# Designing an antibody Fv against Psb28

The target was the photosystem II reaction center Psb28 protein from Synechococcus sp.

Target sequence: MASIEFSPGIQEVPTQVRVLKSKTGNRGSAIFRFEDLKSDTQNILGMRMIDEEGELTTRNIRAKFLNGEFKALEVTYDMETEAEWDRFLRFMERFSAANQMGMA

Starting Fv, numbered sequentially along each chain: VH: QVQLVQSGAEVKKPGASVKVSCKAFGYTFTDYYIHWVRQAPGQGLEWVGWINLDDGGTNYAQKFQGRVTMTRDTSISTAYMELSRLRSDDTAVYYCAREPLNRNYIDIWGQGTMVTVSS VL: DIQMTQSPSSVSASVGDRVTIACRASESVLIFLNWYQQRPGKAPQLLIYAVVNLHSGVPSRFSGSGSGTDFTLTINSLQPEDFATYYCQQSFIDPWTFGGGTKLEIK

Co-folded model of the target and the binder:
């Protein structure tokens, strides 16, 4: 079962995922946006992407505020090799399936 | 009330430039992308690129790199697409289109701007 | 770039018919697949986002299904206003790409 967690045991689903490919070959980034978090936004240190192959992690997290109120958490996962990209894609395929996204 | 209104039709000669405007009504600009999509007569839809309205960042389809510039003026809620060194195969309707609140889809399209490039 | 292939390119049908339109991506786009309707002379309009979600105001006779690379738009009990061109579009990886379109014509 694939999941995304900021706090252990609290599963999150992003409202958007954008993928940006580097002009310089194998580099890429995935940008996740979470607008309705279950986790406490204080003390978030990283994001874990968890599936049967293990964990992918990133600490590149920015909180976004409007007029002093929390709006979203934006998380960047950088990839520098084709192997990292392929591993990320397998996670995303499992994650979308685990959350029953796109199933009729 | 939410709508995108584009500038009027343009007729240009090969080698010229065109700048199409897209004014937003009924919503605020923050945290949006404006996509530009074109449609040659009788043909399908072709993505040109996007502009991030917050920071002005852009990404263009490779075939337009070096010929297209997307900008915005947040004070008047207007996005722009400029295409230079026009050729006859740039003749198309050009649409601006909004991606709402990071949702990975386009919900609002402008009415389109016909750009005709003829000798 | 991810190529999107639609089939058929056109279909003739009668009011009341059930129509299915296929869309195939050259690589997995997960669930980031949208459908647009374009009536003659008009801008496209969103029908379905994220494979299955009907946009506000879209009649329930429209439905979507699929995942990964293979997707389907279904129109049950065709109405006169449904005669249009339909496009699938992936929003997973830039550049965003559209299918070639499927023109639905009255028989």
């Amino acid at each position: 079962m694939a999941s995304i967690e900021f706090s252990p045991g609290i599963q999150e689903v992003p409202t958007q995922v954008r993928v940006l490919k580097s002009k310089t070959g194998n580099r890429g980034s995935a940008i996740f946006r979470f607008e309705d978090l279950k986790s406490d936004t204080q003390n978030i240190l990283g994001m874990r992407m968890i599936d049967e192959e293990g964990e992918l992690t990133t600490r590149n997290i920015r909180a976004k505020f409007l007029n002093g109120e929390f709006k979203a958490l934006e998380v960047t996962y950088d990839m520098e090799t084709e192997a990292e990209w392929d591993r990320f894609l397998r996670f995303m395929e499992r994650f979308s399936a685990a959350n029953q996204m796109g199933m009729a | 009330q939410v709508q995108l209104v584009q500038s009027g039709a343009e007729v240009k000669k090969p080698g010229a430039s065109v700048k199409v405007s897209c004014k937003a009504f009924g919503y605020t600009f923050t945290d949006y992308y404006i996509h530009w999509v074109r449609q040659a007569p009788g043909q399908g839809l072709e993505w040109v690129g996007w502009i991030n309205l917050d920071d002005g960042g852009t990404n263009y389809a490779q075939k337009f790199q070096g010929r297209v510039t997307m900008t915005r003026d947040t004070s008047i809620s207007t996005a722009y697409m400029e295409l230079s060194r026009l050729r006859s195969d740039d003749t198309a309707v050009y649409y601006c289109a909004r991606e709402p609140l990071n949702r990975n889809y386009i919900d609002i399209w402008g009415q389109g701007t016909m750009v005709t490039v003829s000798s | 770039d991810i190529q999107m292939t639609q089939s058929p390119s056109s279909v003739s049908a009668s009011v009341g018919d059930r129509v299915t339109i296929a869309c195939r991506a050259s690589e997995s786009v997960l669930i980031f697949l949208n459908w647009y309707q374009q009536r003659p002379g008009k801008a496209p309009q969103l029908l379905i986002y994220a494979v299955v979600n009907l946009h506000s105001g879209v009649p329930s006779r429209f439905s979507g299904s699929g995942s990964g690379t293979d997707f389907t738009l279904t129109i049950n009990s065709l109405q006169p206003e449904d005669f249009a061109t339909y496009y699938c579009q992936q929003s997973f990886i830039d550049p965003w790409t559209f299918g070639g379109g499927t023109k639905l014509e009255i028989k």

All structures and changes in binding described here were computational predictions, and none was checked by experiment.

## 1. Light-chain V52T

Light-chain V52T lowered the predicted affinity. In CDR-L2, valine had rested against target G102 and A104. Threonine has a similar shape but replaces a methyl group with a hydroxyl, which may have suited that contact less well. The variant could not be placed reliably on the target, and the parent sequence was kept.

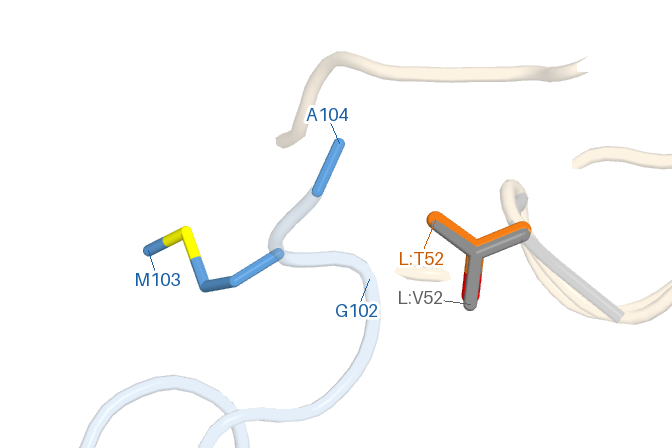
Light-chain V52T, laid onto the parent's pose near target G102, M103 and A104, with the old side chain gray, the new one orange and target residues blue. These views use one predicted model apiece and draw its polar contacts as dashes; only those that persist from model to model count as bonds in the text.

## 2. Light-chain L30F

Under light-chain L30F, predicted binding was worse. The CDR-L1 leucine had lain against M92 and E93 on a target helix. A larger, rigid ring may have crowded that surface, although the modelled complex was too uncertain to show this. Leucine stayed.

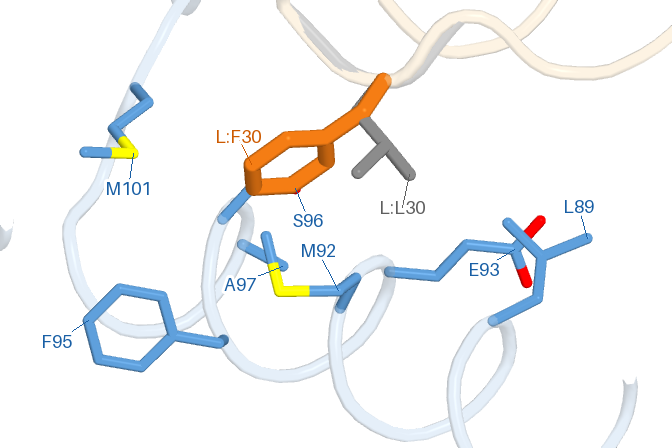
Light-chain L30F, laid onto the parent's pose near target M92, E93 and S96.

## 3. Heavy-chain R103K and N104D, light-chain D94E

The predicted outcome of heavy-chain R103K and N104D with light-chain D94E was a loss of binding. Heavy-chain R103 had grazed target T15 and Q16, heavy-chain N104 had hydrogen-bonded to the target's V17 backbone, and light-chain D94 had formed a salt bridge with target R18. Even conservative replacements alter reach or hydrogen bonding, but no dependable structure emerged and no single change could be blamed. All were discarded.

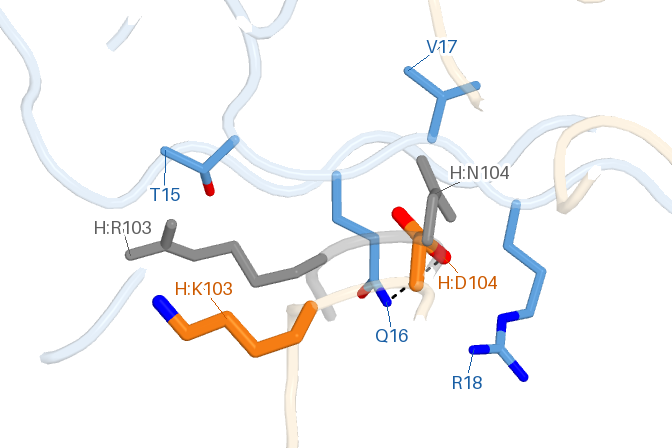
Heavy-chain N104D and R103K beside target T15, Q16, V17 and R18.

## 4. Heavy-chain N104G

Heavy-chain N104G was predicted to leave complex formation about the same. Glycine removed the CDR-H3 side chain at a position that had hydrogen-bonded to the backbone of target V17. Its own contacts were uncertain, but the result suggested that asparagine was dispensable. The parent sequence remained unchanged.

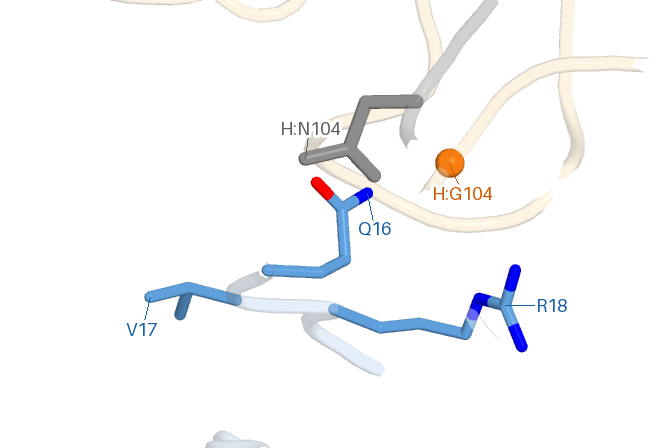
Heavy-chain N104G beside target Q16, V17 and R18.

## 5. Light-chain I93F

In the prediction, light-chain I93F seemed to hurt. The CDR-L3 isoleucine had nestled against target W85. Phenylalanine is also hydrophobic, so shape or size may have mattered, though no reliable placement was available to support this. The change was dropped.

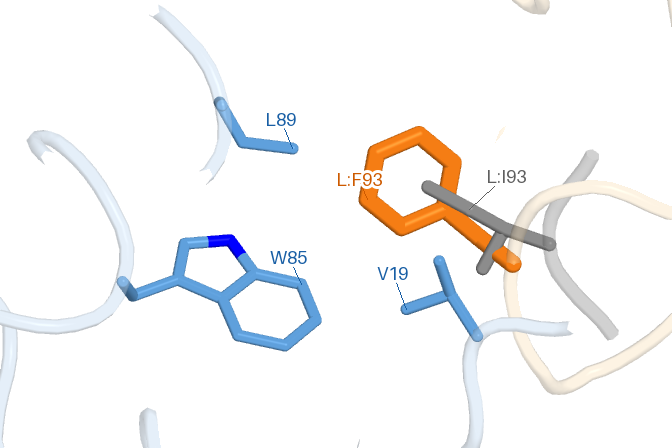
Light-chain I93F near target V19, W85 and L89.

## 6. Light-chain I31N

With light-chain I31N, binding was expected to be far better. The CDR-L1 isoleucine had pressed against target loop residues M101 and G102, whereas asparagine only brushed these and target S96 and Q100.

Those light contacts did not explain the gain, but others appeared elsewhere. Heavy-chain W50 met target R18, heavy-chain Q62 met target K23, and heavy-chain D54 formed a salt bridge with target K64. Removing a branched hydrophobic group perhaps let the whole Fv settle better. This variant became the parent sequence.

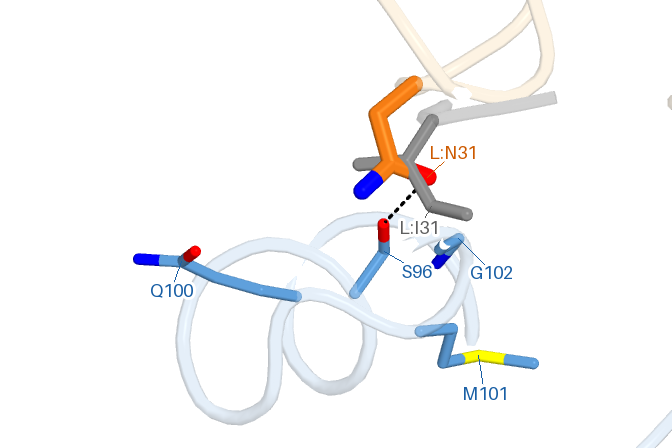
Light-chain I31N near target S96, Q100, M101 and G102.

## 7. Light-chain F92R

Light-chain F92R sent the predicted affinity sharply down. The CDR-L3 phenylalanine had covered a hydrophobic patch formed by target V19, L89 and M92. Burying a charge there would probably be costly, although the variant's binding geometry remained unresolved. It was rejected.

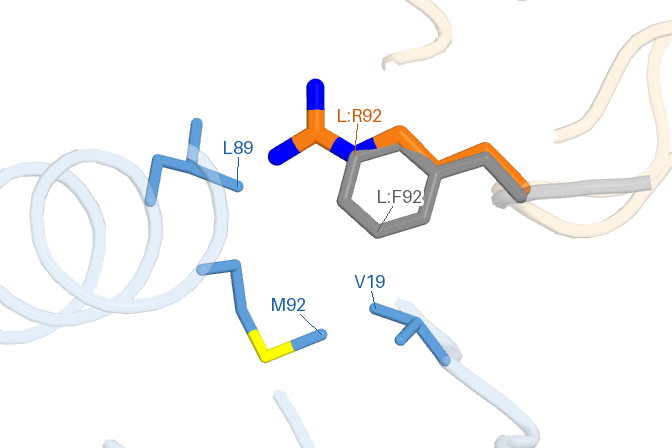
Light-chain F92R, laid onto the parent's pose near target V19, L89 and M92.

## 8. Light-chain F92Y

Under light-chain F92Y, predicted binding was essentially unaffected. Tyrosine kept the contacts with target V19 and M92 but lost that with L89, while heavy-chain Y33 came against target R18. The patch apparently tolerated a hydroxyl on an otherwise similar ring. The change was not carried forward.

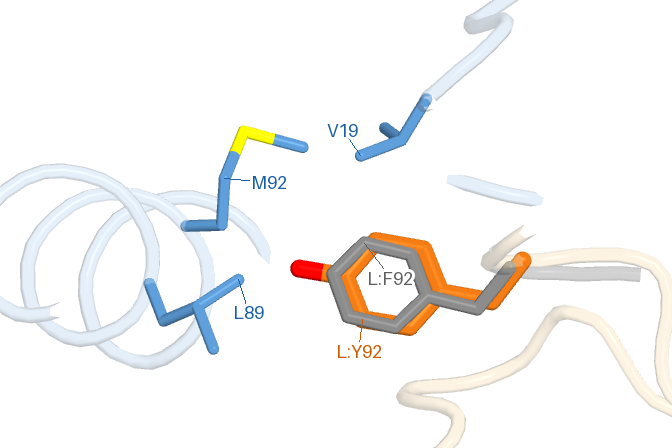
Light-chain F92Y beside target V19, L89 and M92.

## 9. Heavy-chain D54E

The computed outcome of heavy-chain D54E was a gain in binding. In CDR-H2, aspartate had paired with target K64, while glutamate formed salt bridges with target R33 and K71 instead. Its extra methylene plausibly provided the reach, outweighing a close approach to the negatively charged target E74. Heavy-chain Y33 also gained contact with target R18. This variant became the parent sequence.

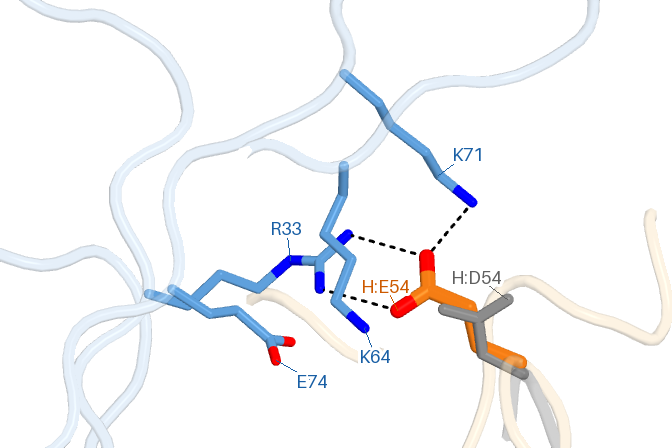
Heavy-chain D54E among target R33, K64, K71 and E74.

## 10. Heavy-chain T30S and N59D, light-chain I93R

Heavy-chain T30S and N59D with light-chain I93R were predicted to strongly disfavor complex formation. Heavy-chain T30 and N59 had only skimmed target K71 and L20, respectively, whereas light-chain I93 had sat against target V19 and W85. A charge on that hydrophobic surface was a plausible cause, but it was not tested alone and the new contacts were uncertain. None was kept.

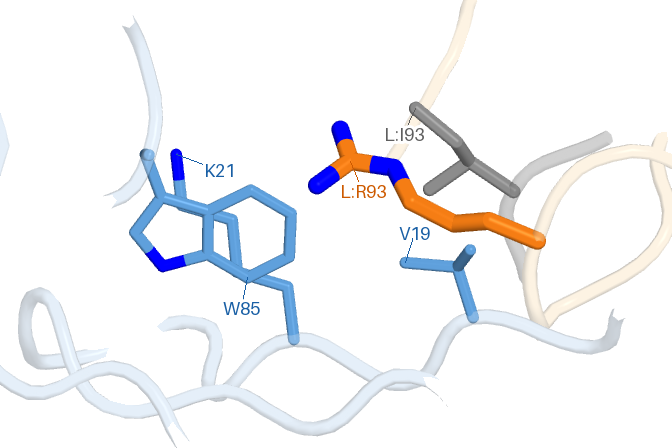
Light-chain I93R near target V19, K21 and W85.

## 11. Heavy-chain E99Q, light-chain L30T and F92L

Heavy-chain E99Q with light-chain L30T and F92L seemed to help predicted binding. Heavy-chain Q99 replaced a salt bridge to target R18 with a hydrogen bond. Light-chain T30 stayed against target M92 and S96 but released E93. Light-chain L92 left target L89 and M92, lying against V17 and V19 and forming a backbone-to-backbone hydrogen bond with V19. The smaller side chain may have let CDR-L3 approach that strand.

Elsewhere, target R18 gained a hydrogen bond from heavy-chain Y33 and packing from light-chain D94, and light-chain N53 reached target M103. Heavy-chain P100, L101 and R103 lost backbone hydrogen bonds to target Q16. The credit belonged to the combination, which became the parent sequence.

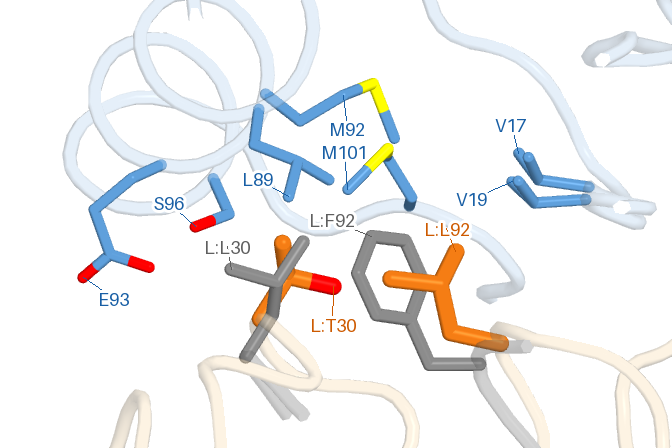
Light-chain L30T and F92L near target V17, V19, M92 and S96.

## 12. Heavy-chain D31G and N104L, light-chain Y49R

With heavy-chain D31G and N104L plus light-chain Y49R, binding was expected to be far poorer. Heavy-chain G31 lost the salt bridge to target K71, and heavy-chain L104 traded the hydrogen bond to target V17 for glancing contact with V17 and M101. Light-chain R49, in the framework, hydrogen-bonded to the backbone of target G102, which tyrosine had hardly reached, and also met target M103. The Fv shifted, and the new contacts apparently failed to compensate. The parent sequence stood.

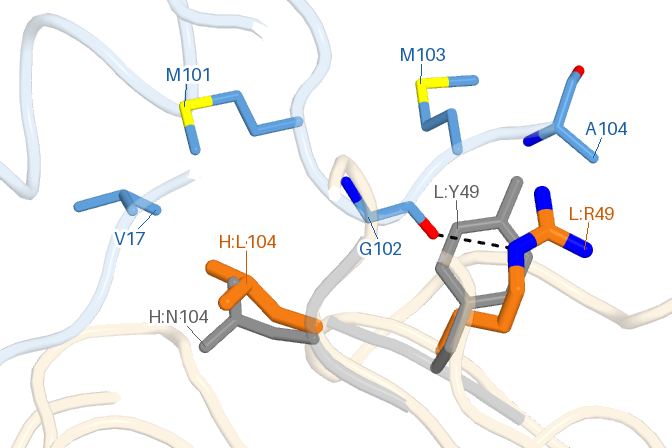
Heavy-chain N104L and light-chain Y49R near target V17, M101, G102 and M103, with the parent laid onto the new pose.

## 13. Heavy-chain H35D, R103S and N104Y

Heavy-chain H35D, R103S and N104Y together lowered the predicted affinity. Position 35 lost a faint contact with target R18, and position 103 left target A104 to graze Q16 and G102. Tyrosine at 104 kept the hydrogen bond to target V17 but leaned on M101 instead of Q16. The Fv moved, separating heavy-chain Y33 from target R18 and heavy-chain D31 from target K71, which may explain the loss. The variant was set aside.

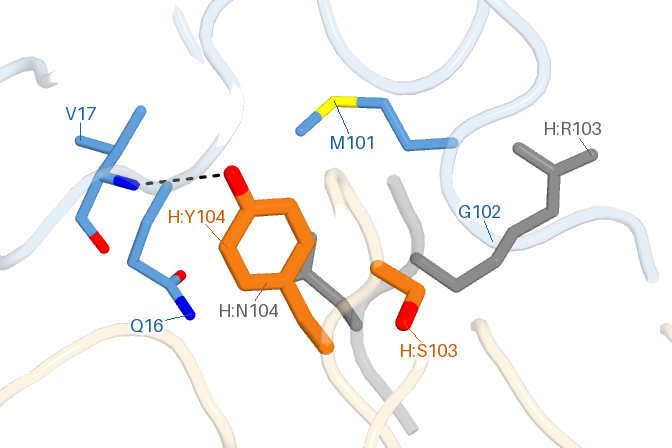
Heavy-chain N104Y and R103S near target Q16, V17, M101 and G102, with the parent laid onto the new pose.

## 14. Light-chain D94S

Under light-chain D94S, modelled binding was worse. Serine preserved the backbone hydrogen bond with target V19 but lost aspartate's salt bridge to target R18 and its packing against R18 and L20. Heavy-chain Y33, W50 and Q99 also lost contacts with that arginine, suggesting that the aspartate had held it in place for its other partners. Aspartate was retained.

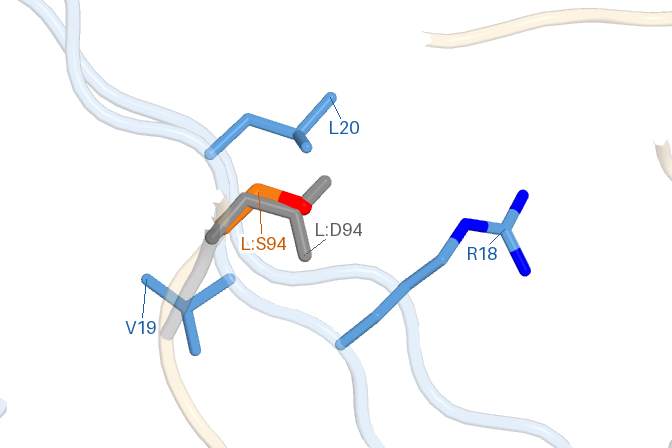
Light-chain D94S beside target R18, V19 and L20.

## 15. Heavy-chain E54D and Q99L, light-chain D94G

The predicted outcome of heavy-chain E54D and Q99L with light-chain D94G was a large loss of binding. In the parent sequence, heavy-chain E54 now lay near target E74 without its earlier salt bridges, and aspartate exchanged that like-charge approach for a bridge to target K71. However, heavy-chain L99 lost the hydrogen bond to target R18, and light-chain G94 kept only the backbone bond to target V19. Depriving the arginine of polar partners probably outweighed any benefit, and the Fv shifted. The changes were discarded.

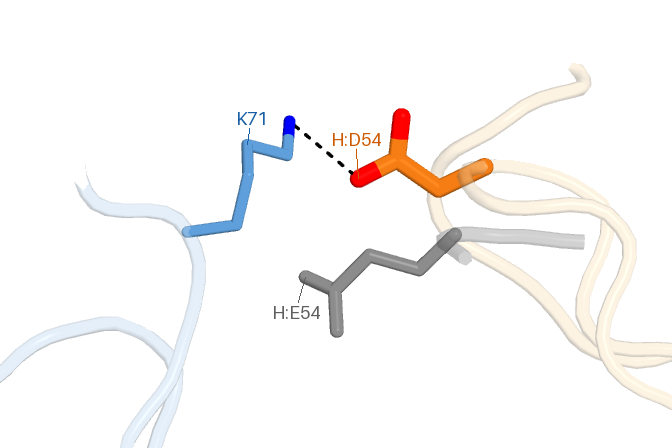
Heavy-chain E54D near target K71, with the parent laid onto the new pose.

## 16. Heavy-chain Y33N and H35T, light-chain F32V

Heavy-chain Y33N and H35T with light-chain F32V were computed to greatly disfavor complex formation. Heavy-chain Y33 had both hydrogen-bonded to and rested against target R18, whereas asparagine merely brushed target Q16. Heavy-chain T35 lost histidine's slight contact with the arginine. Light-chain F32 had covered target V17 and M101, but valine only grazed target S96. The Fv adopted a different pose, perhaps because the aromatic rings had helped seat it. The parent sequence was kept.

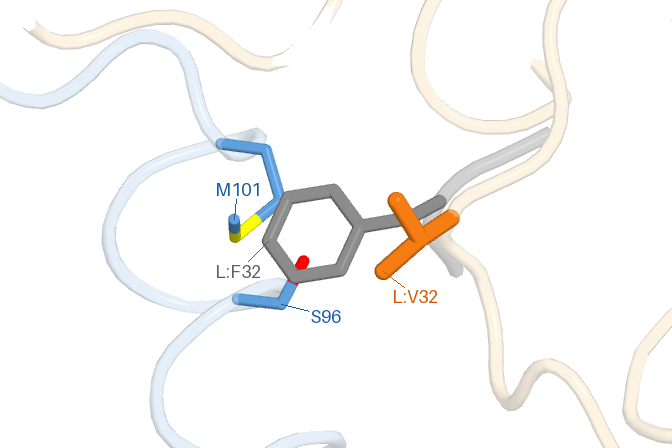
Light-chain F32V near target S96 and M101, with the parent laid onto the new pose.

## 17. Heavy-chain N104F

Heavy-chain N104F seemed to hurt predicted binding. Phenylalanine lay against target V17 and M101, giving up asparagine's contact with Q16 and its hydrogen bond to V17. The Fv shifted, breaking the salt bridge from heavy-chain D31 to target K71 and the hydrogen bond from heavy-chain Y33 to target R18. Because glycine had been tolerated in an earlier parent sequence, bulk seemed a likelier cause than the missing asparagine. The change was rejected.

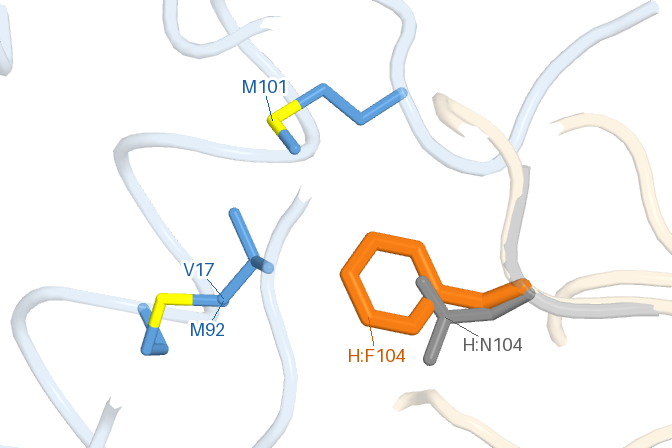
Heavy-chain N104F near target V17, M92 and M101, with the parent laid onto the new pose.

## The final design and what the target favored

The best design was variant 11, predicted to bind far better than the start. It carried heavy-chain D54E and E99Q with light-chain L30T, I31N and F92L.

Final sequence: VH: QVQLVQSGAEVKKPGASVKVSCKAFGYTFTDYYIHWVRQAPGQGLEWVGWINLEDGGTNYAQKFQGRVTMTRDTSISTAYMELSRLRSDDTAVYYCARQPLNRNYIDIWGQGTMVTVSS VL: DIQMTQSPSSVSASVGDRVTIACRASESVTNFLNWYQQRPGKAPQLLIYAVVNLHSGVPSRFSGSGSGTDFTLTINSLQPEDFATYYCQQSLIDPWTFGGGTKLEIK

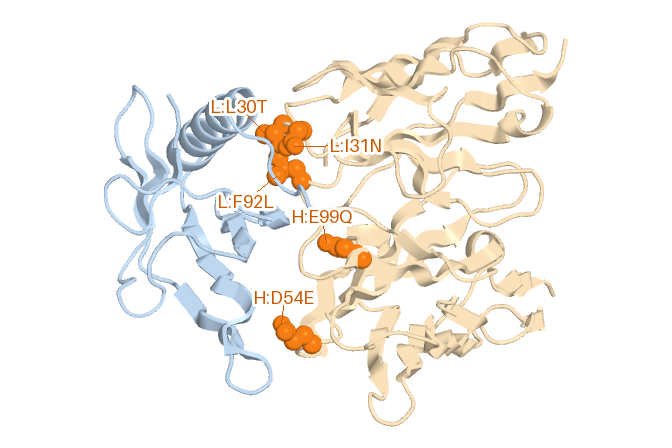
The final complex, with the target pale blue, the Fv pale orange and side chains that differ from the start as orange spheres.

The predictions favored surrounding target R18 with an aspartate at light-chain 94, a polar partner at heavy-chain 99, and the rings of heavy-chain Y33 and W50 and light-chain W96. Nearby, target V17, V19, W85 and M101 suited the hydrophobic side chains of light-chain F32, L92 and I93, with CDR-L3 pairing its backbone to target V19.

Around this core, the predictions preferred asparagine to isoleucine at light-chain 31, the largest gain from a single change. They also favored valine over threonine at light-chain 52 and, when tested alone, glutamate over aspartate at heavy-chain 54.

They argued against arginine at light-chain 92 and possibly 93, phenylalanine at light-chain 30 or 93, and bulk at heavy-chain 104. New contacts elsewhere did not rescue predicted binding in variants that loosened the hold on target R18.